Changing a minibinder against a sigma-70 family factor

The target was an RNA polymerase sigma factor of the sigma-70 family from Eubacteriales, or possibly one domain of it, and the starting design was an 80-residue helical minibinder. Nothing here was measured: the structures were computed, and the effect of each change was inferred from how a model judged the predicted interface.

Target sequence: MRKEILEEYIDACELVKETEEDIKYLKKKKRVLETGEGPGNKYSNADNYMKATGREDVLEKDWQLHLEEKLLEERKKNAERVKLQAEEFLNTVPARMQRIIRFKVFQRLTWEAVAVKMGRGATGESVKKEYFRFLNEN

Starting design: GVREEVEDLVRRVENGEGDPEDLEPQVQALVKRLIRMLVYEPLSDEEAEEIYDFLEMLPDASVINQERIYEQRWRARHGQ

Here is the predicted structure of the unmutated complex.
Amino acid sequence: MRKEILEEYIDACELVKETEEDIKYLKKKKRVLETGEGPGNKYSNADNYMKATGREDVLEKDWQLHLEEKLLEERKKNAERVKLQAEEFLNTVPARMQRIIRFKVFQRLTWEAVAVKMGRGATGESVKKEYFRFLNEN
Amino acid sequence: GVREEVEDLVRRVENGEGDPEDLEPQVQALVKRLIRMLVYEPLSDEEAEEIYDFLEMLPDASVINQERIYEQRWRARHGQ
């Protein structure tokens, strides 16, 4: 279904955002692990073992972070690919609706901001109703 | 060996063989085993590089079940 490409793009963008949040979380946890390995955890006879155990935890987080950053790049590329397919769909849509979809889906404006862009007495509620009526009929 | 275990697990994940709930912990265990080899074993540079190659081949365990759930959620939304 051609209209489903719009929802696919929204989902792809949400995956990018979620992946960015996962990376932020992993960076925070890695910082906590690195600071927790401070002087208070070092002992003369067990020092090499304690260092290796702490190094294991940091390396595991580094690897998780590497994978998430790689996944972020792949998800950004997928979102770009889906956007191009959505633009092909939009080339078949009447001009007014194409403008509404581009403001809402690509620029991610609020319905009220879309109404300002459309002018001529449009309201956020009226533009939203137009959008969903179009999707339900196609 | 380790190479065969990595290749088998990657194949099963890529082909959707088995229950994702069973595969996720197997991937996690293998990743942890590889990391412990890097930390605790006296590896040559070539051996360490091979371990990093195995880590690159393995999927992200946190994603295995999540992608299936995402597709199920999408299909439910579109009546499939």

The binder sat against the target with its second and third helices. On helix 2, K32, R36 and Y40 converged on the target's E56, while I35, L38 and V39 covered the stretch from target A52 to E60. On helix 3, L55, E56 and D60 lay along the target's W63, H66, L67 and K70, and further on, Y70, R77 and H78 reached the target's N-terminal region. Both chains had an E56, so keep the two apart. The starting design served as the first current lead.

Mutant 1. When K32->Q was introduced into the current lead, predicted binding declined. The lysine, on helix 2, had formed salt bridges with target E56 and E60, and with glutamine the model found no dependable placement for the binder. Glutamine can form hydrogen bonds but is uncharged, which suggests that this acidic patch needed a positive partner.

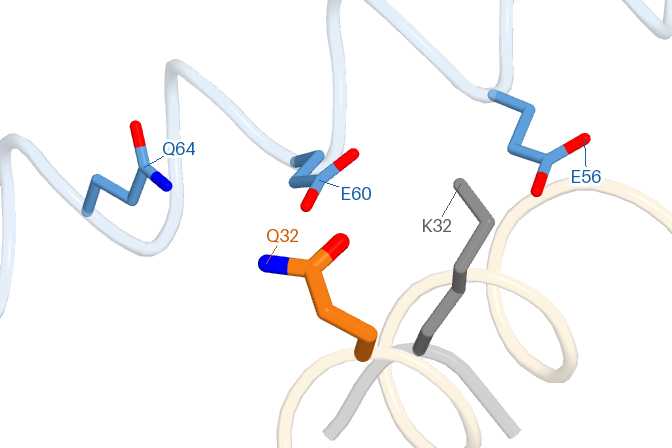
K32->Q laid onto the earlier pose near target E56, E60 and Q64, with the old side chain gray, the new one orange and target residues blue. Here and below, any dashes link polar atoms that lie close in one sampled model; the discussion ignores those that don't recur across predictions.

Mutant 2. In the presence of Y40->R, modelled binding appeared diminished. This helix 2 tyrosine had rested against target A52 and hydrogen-bonded to target E56, whereas the mutant's position was uncertain. Arginine might seem a natural partner for a glutamate, but it probably could not replace the ring's fit against the small, nonpolar alanine.

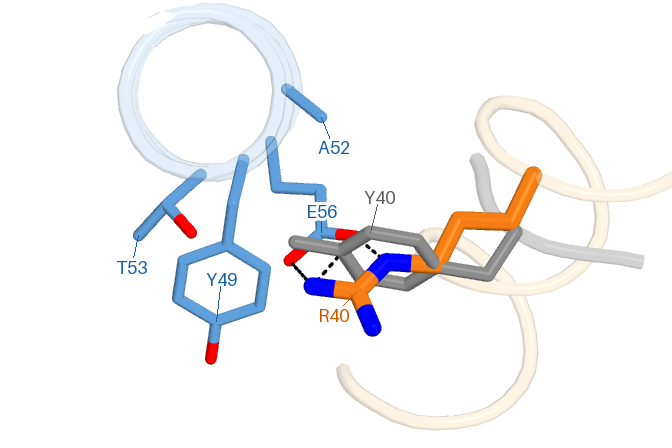
Y40->R with target Y49, A52, T53 and E56.

Mutant 3. I'd call H78->A a predicted loser for binding the target. At the end of helix 3, the histidine had touched target E4 and hydrogen-bonded to target E7. Alanine has little reach and no polar group on its side chain, and the complex became ill-defined, though that alone did not show that those particular contacts were essential.

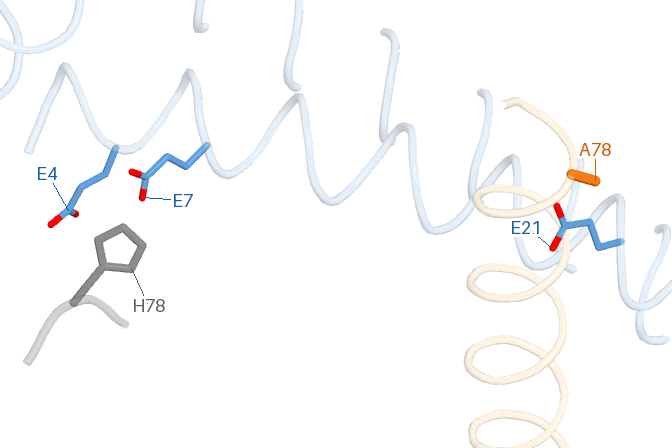
H78->A laid onto the earlier pose, with target E4, E7 and E21.

Mutant 4. The L38->Y mutant was computed to be a worse binder than the current lead. The leucine, on helix 2, had made a hydrophobic contact with target L59, and the tyrosine version could not be placed reliably. A larger, rigid ring with a polar tip may have fitted poorly there.

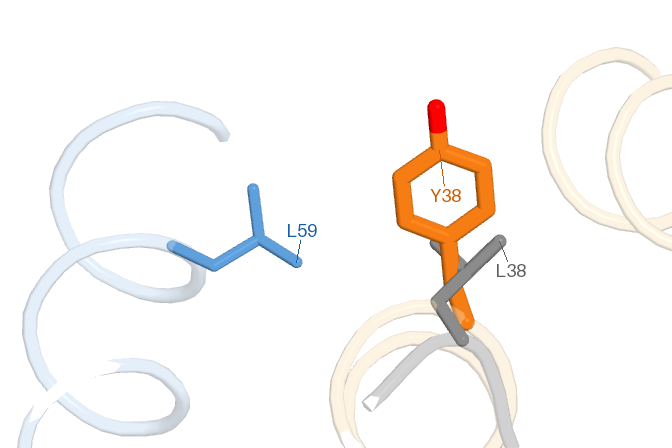
L38->Y laid onto the earlier pose, with target L59.

Mutant 5. When it came to D60->S, predicted binding got worse. The aspartate, on helix 3, had lain against target L67, close to the like charge of target E68. Removing that repulsion might have been expected to help, yet no convincing arrangement emerged. Perhaps serine was too short to keep the packing, but the contacts did not settle the matter.

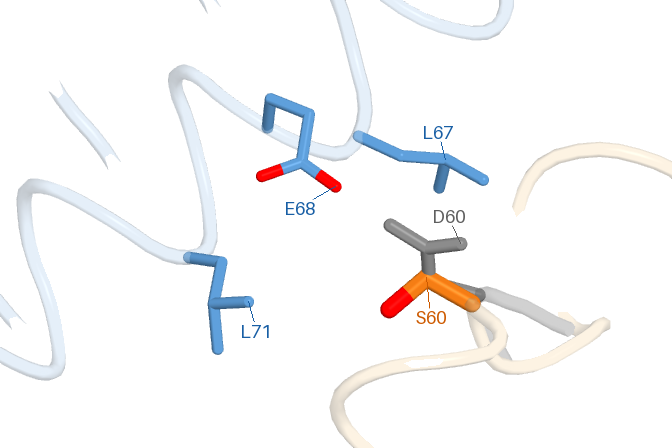
D60->S with target L67, E68 and L71.

Mutant 6. With R77->S introduced, computed binding declined. The arginine, late in helix 3, had formed a salt bridge with target D11, and without it the model was unsure where the binder belonged. Serine likely lacked both the length and the charge to engage this acidic surface.

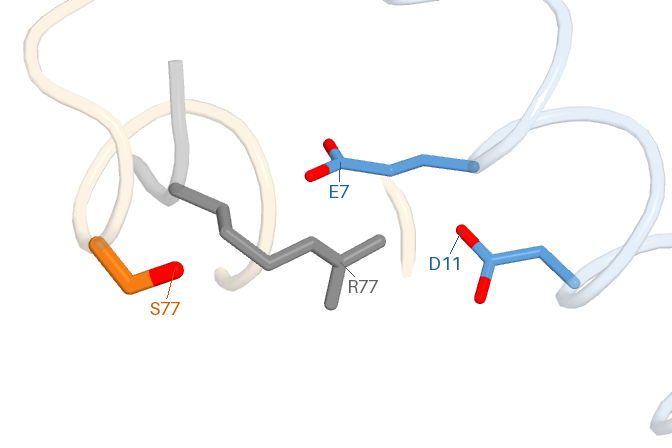
R77->S laid onto the earlier pose, with target E7 and D11.

Mutant 7. In the presence of H78->R, predicted binding appeared essentially unaffected, and the starting design remained the current lead. The arginine gave up the histidine's contacts with target E4 and E7 and found no lasting partner. The binder also shifted, and its Y70 left target D11. So the histidine's contacts seemed dispensable, and the contacts alone did not explain why arginine was tolerated where alanine was not.

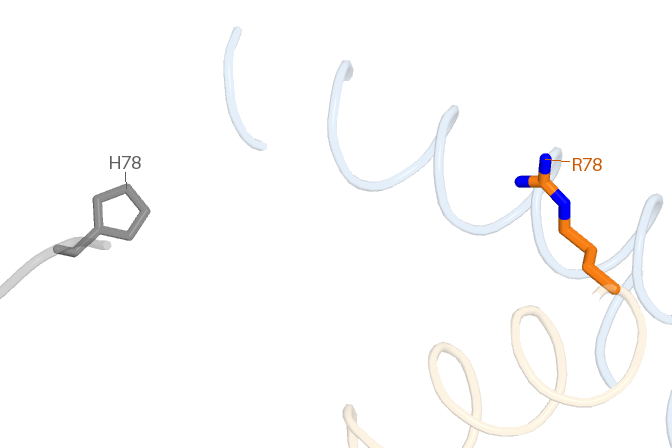
H78->R with the old binder laid onto the new pose and no target residue near enough to draw.

Mutant 8. I'd call W74->R a predicted winner, and it was carried forward as the current lead. The tryptophan, on helix 3, had only grazed target E4 and D11. The arginine lay against target E7 and formed a salt bridge with target D11, so a long, positive side chain apparently suited this acidic region better than an aromatic one. Elsewhere, binder Y52 met target W63, binder D60 met target L71, and binder S62 hydrogen-bonded to target R75.

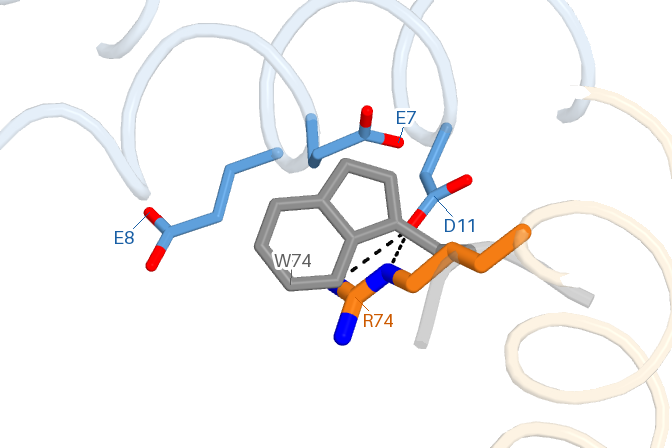
W74->R with the old binder laid onto the new pose, showing target E7, E8 and D11.

Mutant 9. The E56->D mutant was modelled as a worse binder than the current lead. The binder's glutamate, on helix 3, had touched target W63, hydrogen-bonded to target H66 and paired with target K70. Aspartate kept only the bond to H66. Binder V31 and V39 picked up target W63 and R55 respectively, but the contacts that Y52, D60 and S62 had just gained disappeared. The charge was unchanged, so the lost reach of a single methylene was the likely cause.

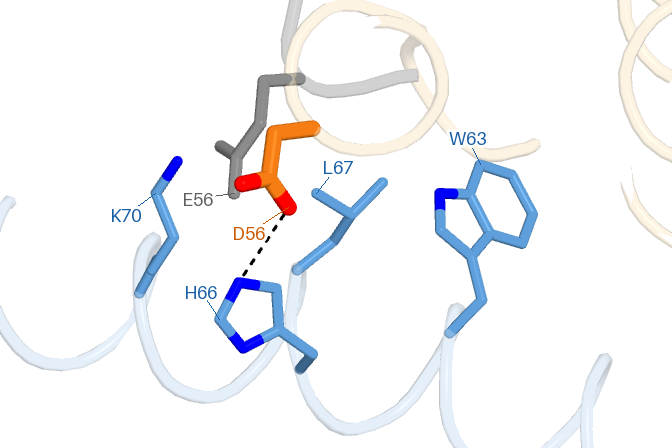
Binder E56->D with target W63, H66, L67 and K70.

Mutant 10. As for Y70->R, predicted binding got far worse. The tyrosine, on helix 3, had been packed against target D11, and the mutant yielded no trustworthy complex. As at position 40, a nearby acid did not make arginine a good substitute, perhaps because the ring's flat surface mattered more than an added charge.

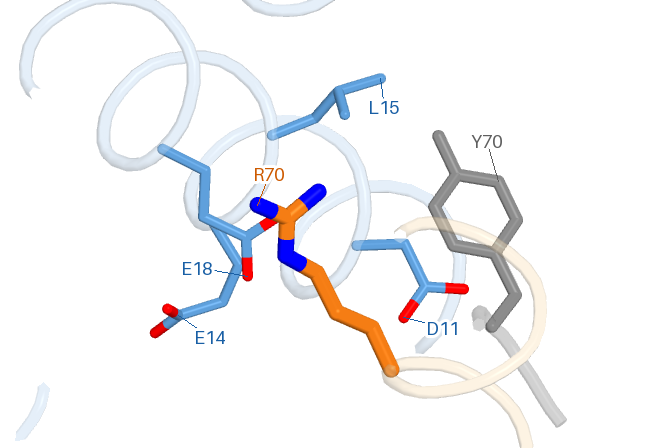
Y70->R laid onto the earlier pose, with target D11, E14, L15 and E18.

Mutant 11. When G79->H was introduced, computed binding held steady, and the change was not kept. The glycine, in the loop after helix 3, had just brushed target K128, and the histidine made no persistent contact. This position seemed to lie beyond the working interface.

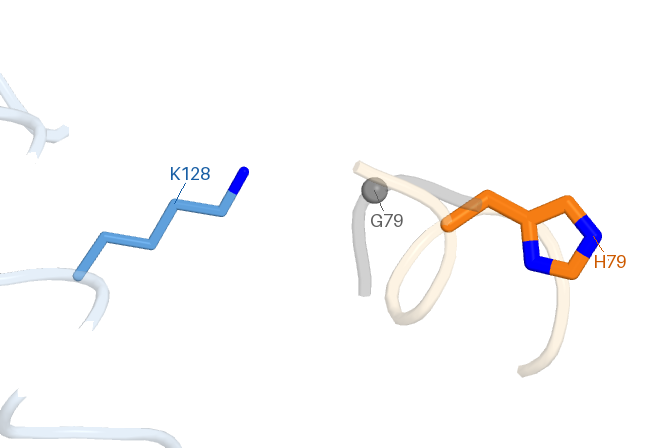
G79->H with target K128.

Mutant 12. In the presence of R73->F, modelled binding appeared greatly diminished. In the current lead this helix 3 arginine had formed a salt bridge with target E18. Phenylalanine cannot pair with a carboxylate in that way, which probably explains why the binder lost any well-defined position.

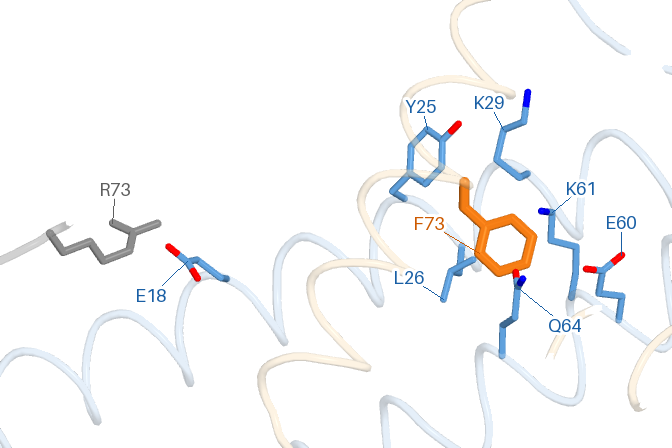
R73->F laid onto the earlier pose, with target residues including E18, Y25, L26 and K29.

Mutant 13. I'd call R73->Y a heavy loser in the prediction. Tyrosine offered a hydroxyl that could in principle hydrogen-bond to target E18, yet the placement was again unreliable. Both aromatic mutants pointed to a need for arginine's charge, its flexible reach, or both.

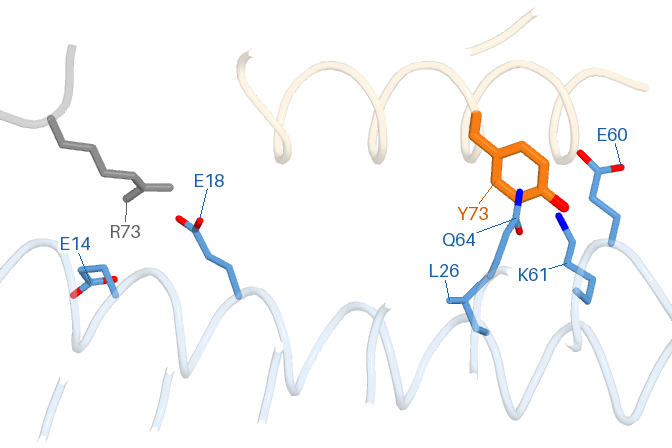
R73->Y laid onto the earlier pose, with target residues including E14, E18 and L26.

Mutant 14. The K32->M mutant was predicted to be a far worse binder than the current lead. Here the lysine had been paired with target E60, and the model could not settle on a complex without it. Methionine is similarly long and flexible but neutral. Since polar glutamine had also fared badly, the positive charge was probably what counted.

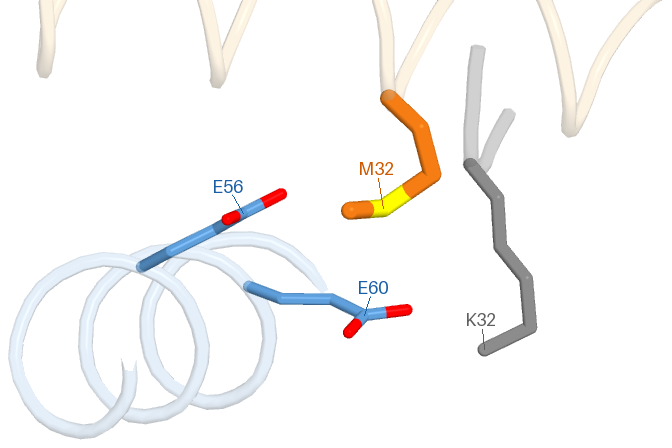
K32->M with target E56 and E60.

Mutant 15. When it came to P59->T, predicted binding got far better, and this mutant, still carrying R74, became the current lead. The proline, in helix 3, had no regular contact with the target. The threonine hydrogen-bonded to target W63 and nestled against target H66 and L67, plausibly because it offers both a hydroxyl and a methyl group. Removing a proline may also have eased the helix. The binder shifted, bringing its Q28 and V31 onto target W63 and restoring the salt bridge from K32 to target E56. In exchange, binder Y52 and E56 left target W63, and binder L38 no longer packed against target L59.

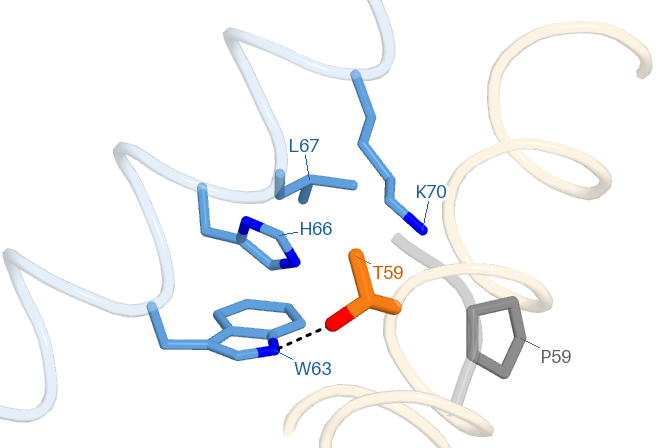
P59->T with the old binder laid onto the new pose, showing target W63, H66, L67 and K70.

Mutant 16. With Y52->S introduced, modelled binding held steady, and the current lead was retained. This helix 3 tyrosine now only skimmed target L59, and serine made no consistent contact. Binder T59 and S62 gained packing against target W63, and binder L55 a backbone hydrogen bond to it, without a clear net benefit. The ring seemed expendable in this pose.

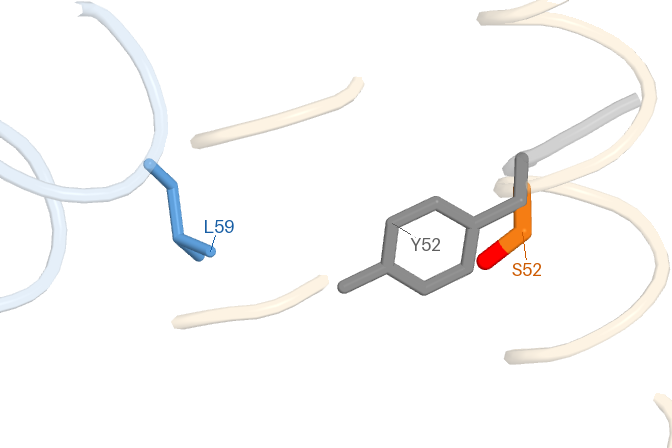
Y52->S with target L59.

Mutant 17. In the presence of P25->K, predicted binding appeared unaffected, and the change was not kept. Neither residue at this helix 2 position held on to the target, although binder L55 and T59 made the same new contacts with target W63 as in the previous mutant. Unlike position 59, this site apparently gave a replacement for proline nothing to engage.

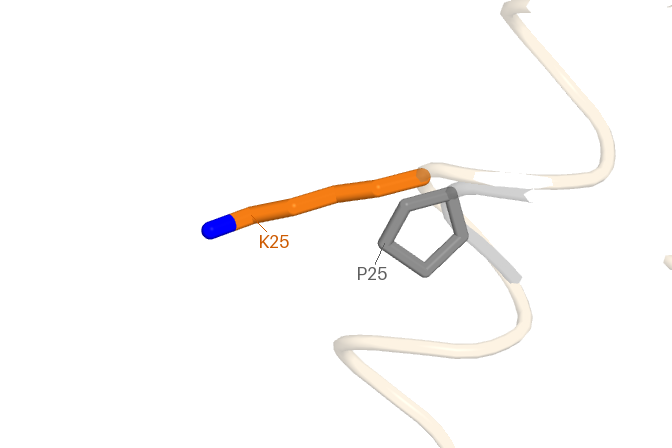
P25->K, with no target residue near enough to draw.

The best design overall was mutant 15, which carried W74->R and P59->T. It was predicted to bind far better than the starting design, with a confidently modelled interface.

Final design: GVREEVEDLVRRVENGEGDPEDLEPQVQALVKRLIRMLVYEPLSDEEAEEIYDFLEMLTDASVINQERIYEQRRRARHGQ

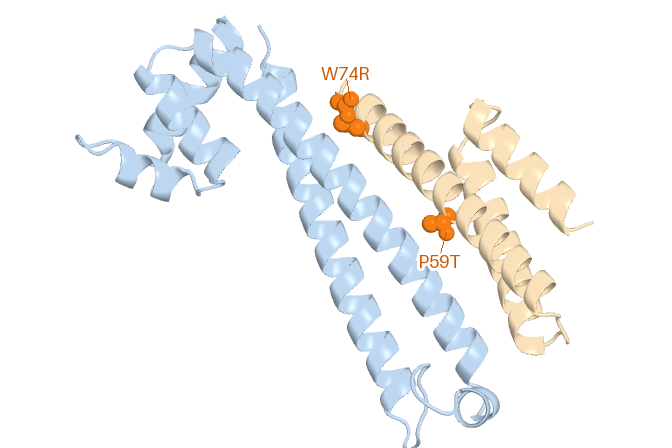
The whole final complex, with the target pale blue, the binder pale orange and the side chains changed from the start as orange spheres.

What did this target want? The predictions favored a binder that surrounded target W63, using Q28, V31, L55 and especially the small, hydroxyl-bearing T59. Beside it, target E56 and E60 called for positive charge, supplied by binder K32 with help from R36. Binder I35 and V39 added hydrophobic packing, and Y40 a hydrogen bond. Target H66 and K70 favored an acid with glutamate's reach at binder position 56, and binder D60 also ended up paired with K70. Binder S62, V63 and Q66 covered target L67 and L71, while binder Y70 rested on target L15.

Toward the acidic N-terminal region of the target, the predictions favored arginine at binder positions 73, 74 and 77, although those salt bridges were seen in earlier poses and were not among the main contacts of the final one. They argued against neutral residues at 32, aromatics at 73, tyrosine at 38, aspartate at 56, serine at 60 or 77, alanine at 78, and trading the tyrosines at 40 or 70 for arginine merely because an acid lay nearby. Positions 25, 52 and 79 accepted the changes tried, with no clear predicted gain.